# Tuning a minibinder along the edge of a bacterial hydrolase

The surface in question is an exposed β-strand and the helix beside it, on the bacterial enzyme UDP-2,4-diacetamido-2,4,6-trideoxy-β-L-altropyranose hydrolase. A 63-residue minibinder covers both. All structures and binding outcomes here come from computation, and none has been measured.

Target sequence: MKVLFRSDSSSQIGFGHIKRDLVLAKQYSDVSFACLPLEGSLIDEIPYPVYELSSESIYELINLIKEEKFELLIIDHYGISVDDEKLIKLETGVSILSFDDEIKPHHCDILLNVNAYAKASDYEGLVPFKCEVRCGFSYALIREEFYQEAKENREKKYDFFICMGGTDIKNLSLQIASELPKTKIISISTSSS

Starting binder: MELMRKFRVGGRNVEIWFKKFLSEIIIYVDEDEINIIFEPLSDREVREYVDIIERVIRRVYSQ

Co-folded model of the target and the binder:
């Protein structure tokens, strides 16, 4: 699955978006980033191909998605609105996963809020009816096994991966997480070599 | 990247690393990996969380 992350970093924006994006990116085999080359950005530290955008234009992002045939767009950007998400979906048909930290409306196929306070019920009426809402810290751990059984969603079959290690390492990660201050955790992921 | 702990428990090799730039704790259990990204942590918080992580791992694998 060809995945594009849309996020920015700078001395003003900070690095939290890129940091959590890099954790989620480990779940996918074909990852690229689209970033503005802002002052103090983390672009040079991203270990994946980066498309340096020239503007904040949603049409520039749309054209990139079409030209490179990205299949999943992961949006981790406070400046991209629900109307922008609607436009992207209309123009490209790309599957959209949106990070949210503020219980705001989104037009996406998956909504991800990894903050400890978040509950899926907080998004009632804020996202499309079929949107999969993933809230809380445990959603940093993957549900890979369900993708093969969702035959009715064949066009989205390869859009949604969150990485998994073996069962043993998953259980360990959950026990570690249960003993750490959850308000300090942005994300957890597991993998096996 | 800084190695914070290295030990063996229950037949497994464990390493705990801290990557300050990303505020990330990386835990290796043999060939398996756990990555935890945090909000910015003080040096004291890093040490405290590494101690908690080691305690949990030893508890889990000492059975």
């Amino acid at each position: 699955m060809k995945v594009l992350f849309r996020s920015d970093s700078s001395s003003q924006i900070g690095f939290g978006h890129i940091k959590r994006d890099l954790v989620l990116a480990k779940q996918y085999s074909d990852v690229s980033f689209a970033c503005l080359p802002l002052e103090g950005s983390l672009i040079d530290e991203i270990p994946y191909p980066v498309y340096e955008l020239s503007s904040e234009s949603i049409y520039e992002l749309i054209n990139l998605i079409k030209e490179e045939k990205f299949e999943l767009l992961i949006i981790d950007h406070y400046g991209i609105s629900v109307d922008d998400e609607k436009l992207i979906k209309l123009e490209t048909g790309v599957s959209i996963l949106s990070f949210d930290d503020e219980i705001k409306p989104h037009h996406c196929d998956i909504l991800l809020n990894v903050n400890a306070y978040a509950k899926a019920s907080d998004y009632e009426g804020l996202v499309p009816f079929k949107c999969e809402v993933r809230c809380g810290f445990s959603y940093a751990l993957i549900r890979e096994e369900f993708y093969q059984e969702a035959k009715e969603n064949r066009e989205k079959k390869y859009d949604f991966f969150i990485c998994m290690g073996g069962t043993d390492i998953k259980n360990l990660s959950l026990q570690i997480a249960s003993e750490l201050p959850k308000t300090k955790i942005i994300s957890i992921s597991t993998s096996s070599s | 990247m800084e190695l914070m702990r290295k030990f063996r428990v229950g037949g497994r090799n464990v390493e705990i690393w801290f990557k300050k730039f990303l505020s990330e704790i990386i835990i290796y259990v043999d060939e398996d990996e756990i990555n935890i990204i945090f909000e910015p942590l003080s040096d004291r918080e890093v040490r405290e969380y590494v101690d908690i992580i080691e305690r949990v791992i030893r508890r889990v694998y000492s059975q």

The binder's fourth strand pairs with the target's backbone from Lys184 to Ser191, while its helix rests against the target's Leu172, Ile176 and Leu180. Each trial makes several substitutions in the reference, the best binder so far, beginning with the starting design.

## Trial 1

Judged against the reference, Phe21→Ile, Glu39→Tyr, Leu41→Gln and Glu45→Tyr confer greatly diminished predicted binding. In the reference, Glu45 forms a salt bridge with the target's Lys184, and Glu39 lies against that lysine. Removing both acids may leave its charge poorly matched, but the variant has no reliable pose to inspect.

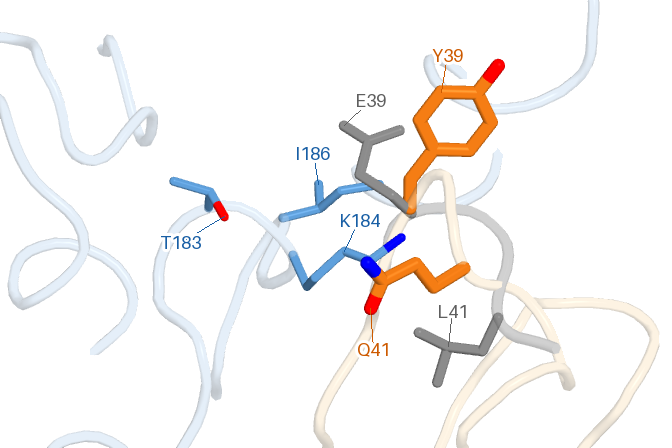
Glu39→Tyr and Leu41→Gln on the reference pose near the target's Lys184 and Ile186, with old side chains gray, new ones orange and target residues blue. Here and below, any dashes link polar atoms that lie close in one sampled model; only those that persist from model to model count as bonds in the text.

## Trial 2

In the Val29→Leu, Glu31→Asp, Glu45→Ile and Ile57→Phe variant, modelled recognition is poorer. Leu29 and Phe57 keep their predecessors' contacts with the target's Ile169 and Leu172. Isoleucine at 45 cannot pair with the target's Lys184, and the binder's Arg12 also loses its salt bridge to Asp168. The missing charge pairs are plausible causes.

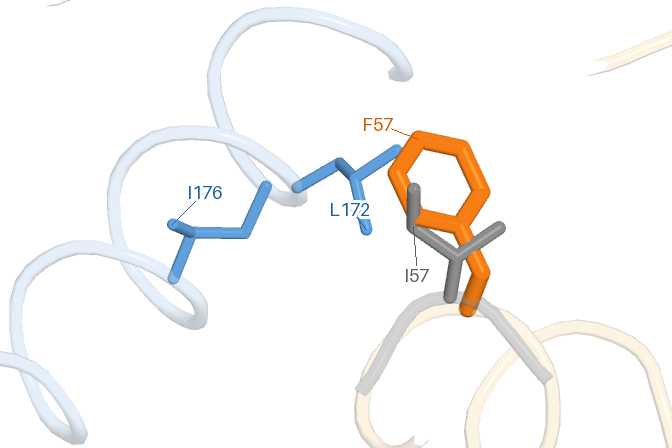
Ile57→Phe beside the target's Leu172 and Ile176.

## Trial 3

The expected effect of Leu22→Tyr, Ser23→Gln, Glu31→Thr and Ile52→Tyr on affinity is detrimental. Positions 22, 23 and 31 make little or no contact before or after. On the binder's helix, Ile52 touches the target's Glu179 and Leu180, whereas Tyr52 keeps only Leu180, so the ring may fit less well.

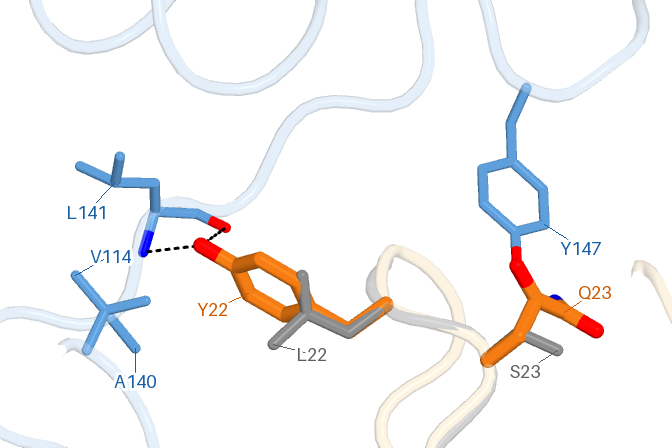
Leu22→Tyr and Ser23→Gln, shown with the target's Val114, Ala140, Leu141 and Tyr147.

## Trial 4

Checked computationally, Phe21→His, Phe38→Gln, Tyr49→Ile and Tyr61→Phe look like a major downgrade, with no dependable pose. In the reference, Phe38 and Tyr49 cover the target's Leu180 and Lys184, and Tyr61 hydrogen-bonds to its Asp168. Giving up those broad rings probably costs packing, and phenylalanine lacks tyrosine's hydroxyl.

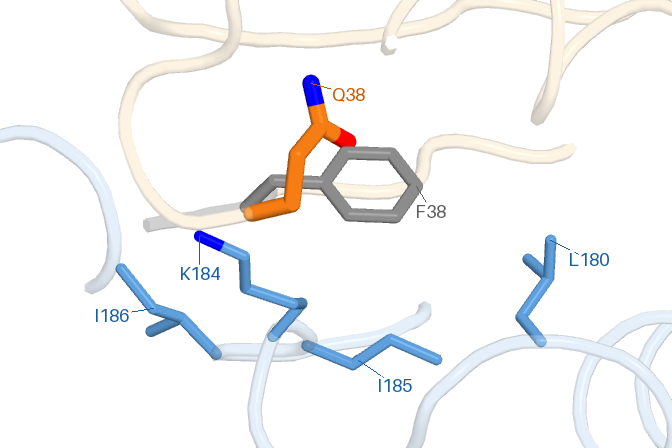
Phe38→Gln on the reference pose, among the target's Leu180, Lys184, Ile185 and Ile186.

## Trial 5

In terms of predicted binding, Lys19→Gln, Glu39→His, Pro40→Asp and Ile57→Thr are a large improvement. Where Lys19 made no lasting contact, glutamine meets the target's Ile110 and hydrogen-bonds to Glu132. Pro40 only grazed the target, but aspartate rests on its Gln27 and bonds to the backbone of Tyr28. His39 and Thr57 keep the earlier contacts.

The binder's Met1 and Phe21 also join the interface. This wider footprint probably explains the gain, though no substitution can be credited alone. All four carry into the new reference.

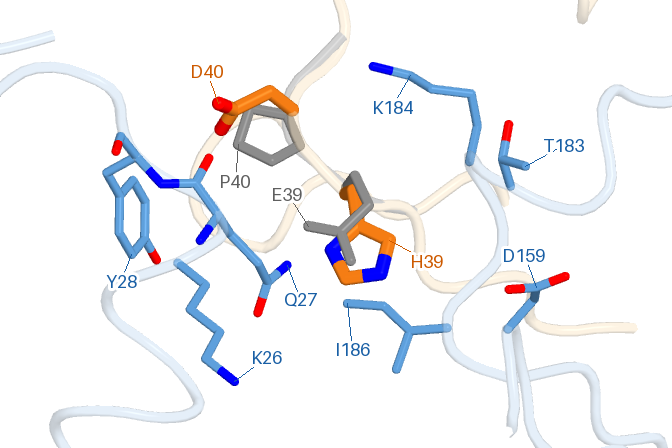
Glu39→His and Pro40→Asp near the target's Lys26, Gln27, Tyr28 and Lys184.

## Trial 6

Set against this reference, Arg12→Met, Lys20→Ala, Glu33→Ser and Arg59→Tyr are predicted to bind worse. Positions 12 and 20 are marginal contacts, and Ser33 keeps the backbone pairing with the target's Ser191 while adding a hydrogen bond. The clearest loss is on the helix, where tyrosine cannot replace Arg59's salt bridge to the target's Glu179.

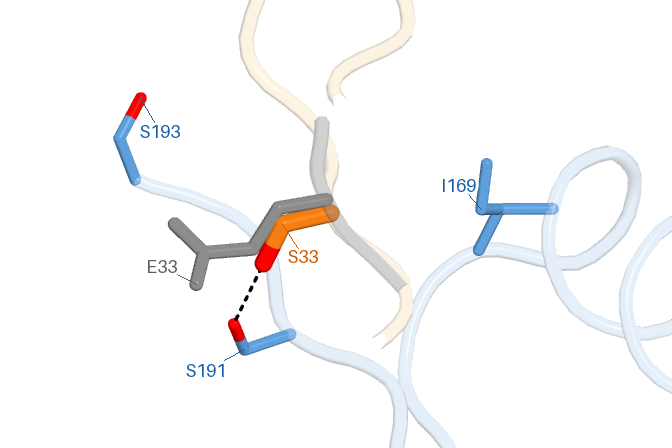
Glu33→Ser with the target's Ile169, Ser191 and Ser193.

## Trial 7

Glu33→Leu and Asn35→His confer sharply diminished binding in the model. Both sit on the pairing strand, and both keep their backbone hydrogen bonds to the target's Ser191 and Ser189. Contacts shift a little around its Gln27, but do not explain so large a drop.

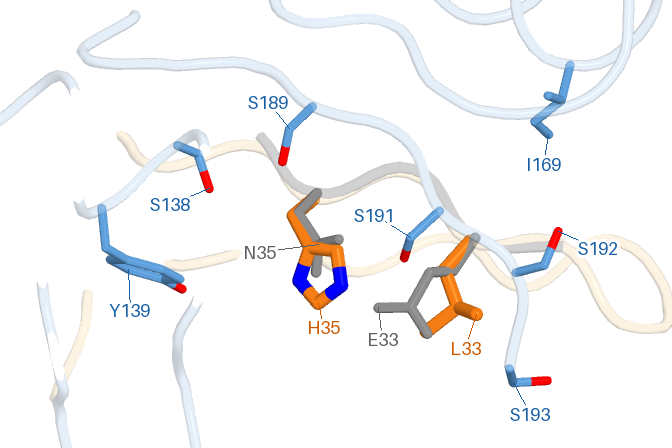
Glu33→Leu and Asn35→His near the target's Tyr139, Ser189 and Ser191.

## Trial 8

With Glu33→Ile and Arg59→Lys, predicted recognition is poorer than in the reference. Ile33 preserves the strand pairing and adds contact with the target's Ser193. Lys59 keeps the positive charge but loses the salt bridge to the target's Glu179, perhaps because that bridge needs arginine's longer reach and forked tip.

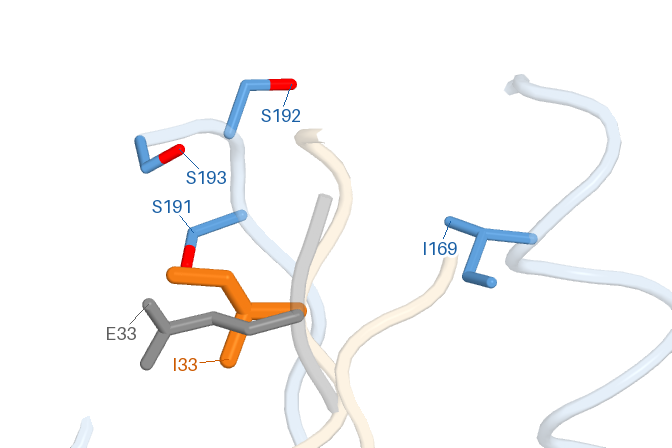
Glu33→Ile beside the target's Ser191, Ser192 and Ser193.

## Trial 9

For Gln19→Ser and Phe38→Ala, the computed effect on affinity is detrimental. Serine still hydrogen-bonds to the target's Glu132 but no longer touches Ile110. Alanine leaves the target's Leu180 and only brushes Lys184 and Ile185, all of which the phenylalanine covered. Both smaller side chains appear to sacrifice useful packing.

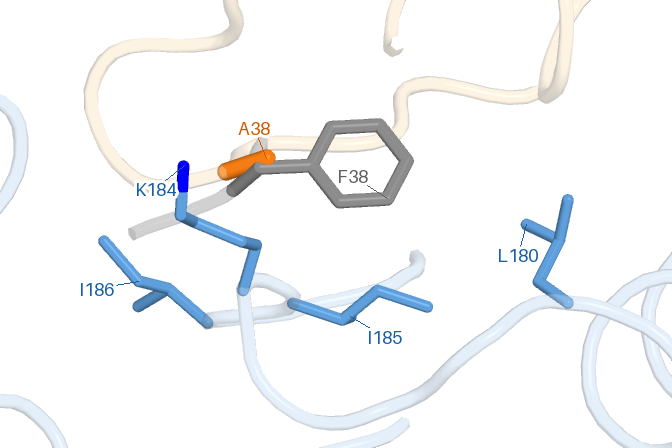
Phe38→Ala facing the target's Leu180, Lys184 and Ile185.

## Trial 10

In simulation, Leu22→Glu and Arg55→Lys look like a severe downgrade. In the current reference, Leu22 lies against the target's Ile110 and Arg134, and Arg55 bridges to Glu179. Neither replacement holds a contact. The pose shifts, and the binder's Met1 and Gln19 lose contacts too. A carboxylate is probably a poor substitute for leucine against an isoleucine.

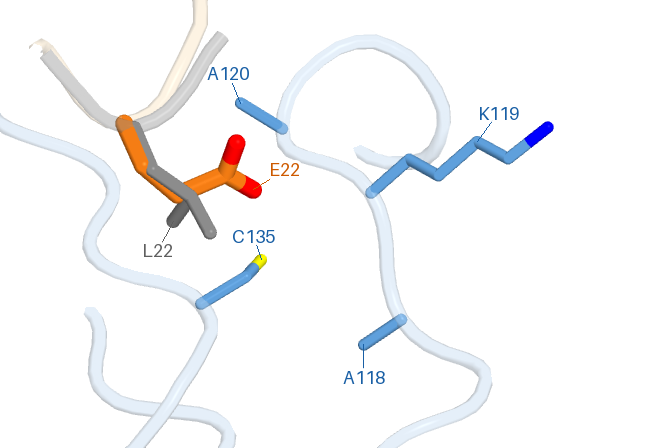
Leu22→Glu, overlaid in the variant's pose, with the target's Ala118, Lys119, Ala120 and Cys135.

## Trial 11

Asn35→Leu, Ile36→Gln, Val56→Ile and Arg59→Met are a step backward in predicted binding. Leu35 gains contact with the target's Tyr139, and Ile56 keeps valine's partners. However, polar Gln36 retains only the target's Ile188, losing Ile185, and neutral Met59 gives up the Glu179 salt bridge. Either loss could outweigh the added packing.

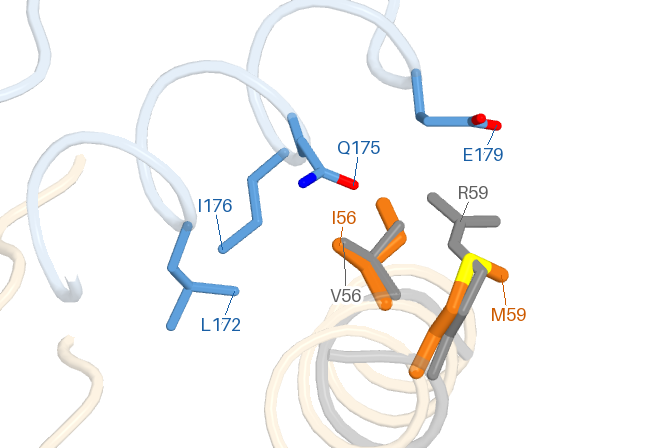
Val56→Ile and Arg59→Met along the target's Leu172, Gln175, Ile176 and Glu179.

## Trial 12

Compared with the reference, Ser23→Lys, Asp32→Glu, Phe38→Leu and Asp40→Ala come out far worse in the model. Lys23 gains contact with the target's Gln27, but the longer Glu32 loses aspartate's hydrogen bond to Ser192. Leu38 holds only the target's Ile185, and Ala40 forfeits the bonds to Tyr28 and Lys184. Both ends of the pairing strand seem to loosen.

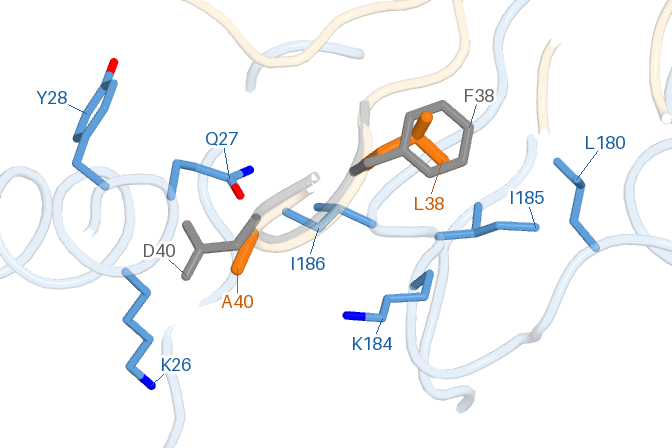
Phe38→Leu and Asp40→Ala near the target's Gln27, Tyr28, Lys184 and Ile185.

## Trial 13

Phe21→Leu and Arg55→Gln confer improved predicted binding. Leucine keeps phenylalanine's contacts with the target's Met1, Ser95 and Ile110, though not Leu72. Gln55 drops the salt bridge to the target's Glu179, which Arg59 still serves. Meanwhile, the binder's Asp40 gains hydrogen bonds to the target's Gln27 and Ser29, so the loops may settle better.

Both substitutions enter the reference. Since the bridge from position 55 appears dispensable, Leu22→Glu becomes the likelier cause of the drop in trial 10.

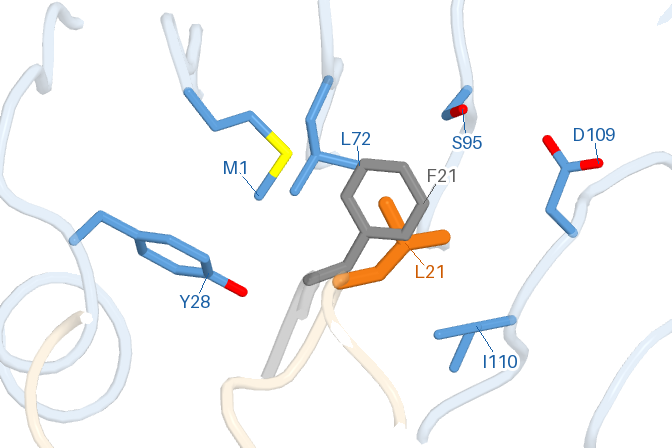
Phe21→Leu among the target's Met1, Tyr28, Leu72, Ser95 and Ile110.

## Trial 14

In the Met1→Arg, Ile34→Val, Ile36→Gly and Tyr61→Arg variant, computed recognition is much poorer, and no convincing pose emerges. In the reference, Ile34 and Tyr61 cover the target's Leu172, Ile36 meets its Ile185 and Ile188, and Met1 touches its Glu132. Trimming both isoleucines likely hollows out the hydrophobic center, and glycine may also destabilize the strand.

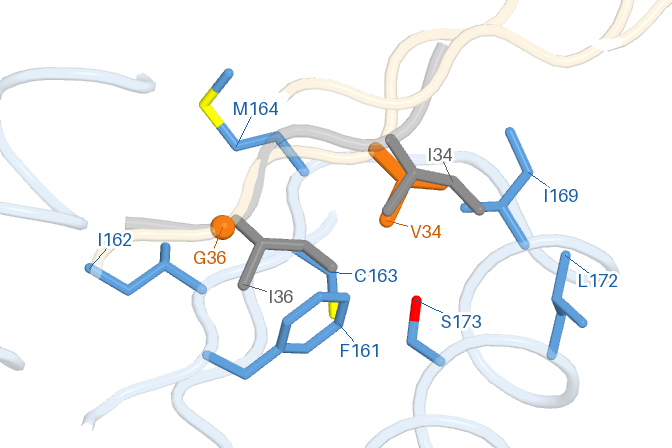
Ile34→Val and Ile36→Gly with the target's Ile169, Leu172 and Ser173.

## Trial 15

The predicted effect of Ile36→Val and Arg59→Glu on affinity is unfavorable. Valine still touches the target's Ile185 and Ile188, though with one carbon fewer. Glu59 loses the salt bridge and places a negative charge near the target's Glu179, which seems the likelier problem.

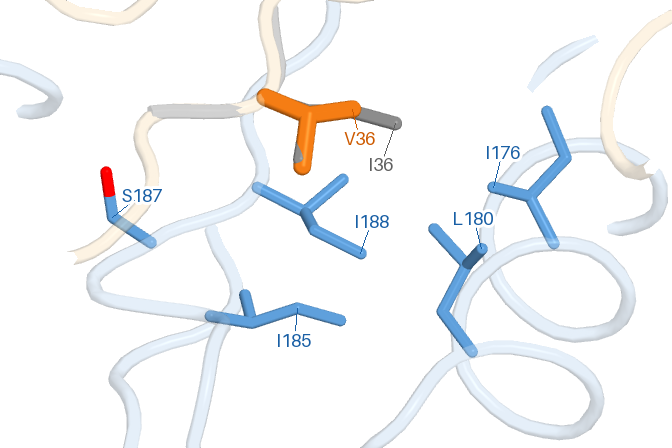
Ile36→Val beside the target's Ile176, Leu180, Ile185 and Ile188.

## Trial 16

Modelled together, Asp30→Gly and Ile37→Leu look like a wash. Position 30 stays off the interface. Leu37 keeps the backbone pairing and contact with the target's Tyr139 but gives up packing against Ile142 and Ile186. New hydrogen bonds from the binder's Asn35 and His39 may compensate. The reference is unchanged.

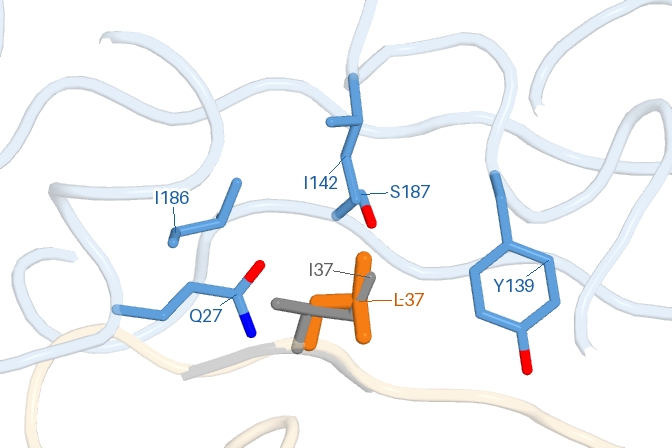
Ile37→Leu near the target's Tyr139, Ile142 and Ile186.

## Trial 17

For predicted binding, Gln19→Asp, Asn35→Asp, His39→Glu and Thr57→Ile are a long step backward. Asp19 loses glutamine's contacts with the target's Ile110 and Glu132, plausibly repelled by the latter. Glu39 loses histidine's hold on the target's Lys26, while positions 35 and 57 keep their partners. The pose shifts, and the binder's Met1 and Leu21 lose contacts as well.

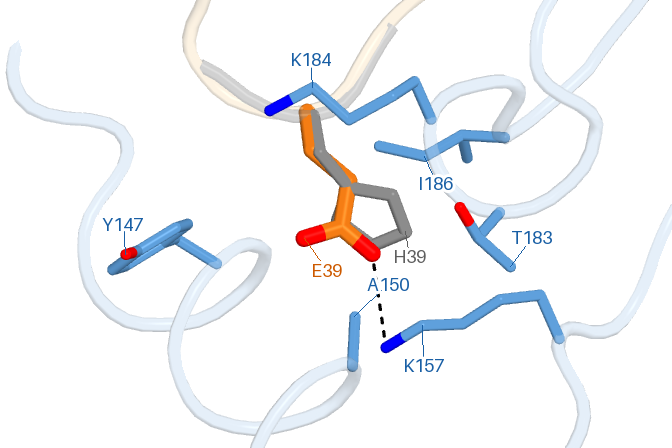
His39→Glu, overlaid in the variant's pose, with the target's Thr183, Lys184 and Ile186.

## What this target wants

The best design is the one from trial 13, carrying Lys19→Gln, Phe21→Leu, Glu39→His, Pro40→Asp, Arg55→Gln and Ile57→Thr. It is predicted to bind far better than the start, with a confidently modelled interface.

Final binder: MELMRKFRVGGRNVEIWFQKLLSEIIIYVDEDEINIIFHDLSDREVREYVDIIEQVTRRVYSQ

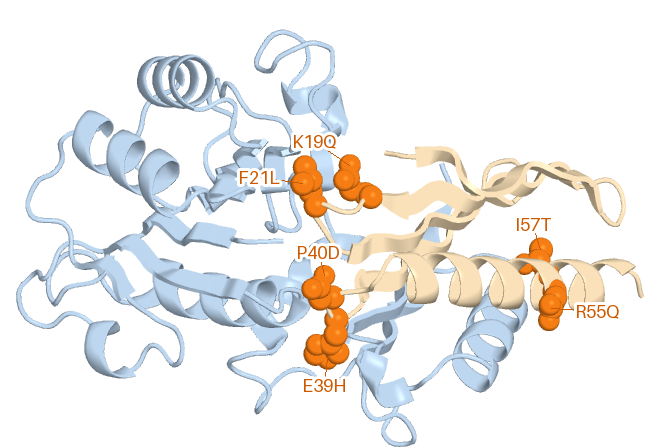
The final complex, with the target pale blue, the binder pale orange and side chains that differ from the start as orange spheres.

The predictions favor a binder strand that pairs with the target's edge and offers substantial hydrophobic side chains: Ile34 against Ile169 and Leu172, Ile36 against Ile185 and Ile188, and Phe38 against Leu180 and Ile185. On the binder's helix, they favor keeping Tyr49 and Ile52 over the target's Leu180, Glu45 opposite its Lys184 and Arg59 opposite its Glu179.

They also favor reaching beyond that core. The binder's Leu21 and Leu22 supply nonpolar cover for the target's Ile110, and neutral Gln19 hydrogen-bonds to its Glu132. His39 and Asp40 provide polar contacts to the target's stretch from Lys26 to Ser29.

Because substitutions came in groups, these preferences remain inferences. The modelled outcomes argue against shrinking Phe38, making Ile36 smaller or polar, replacing Arg59, or putting acids at 19 or 22. They also counsel keeping Glu33 and Asn35, since every variant that alters either fares worse, even with the backbone pairing intact.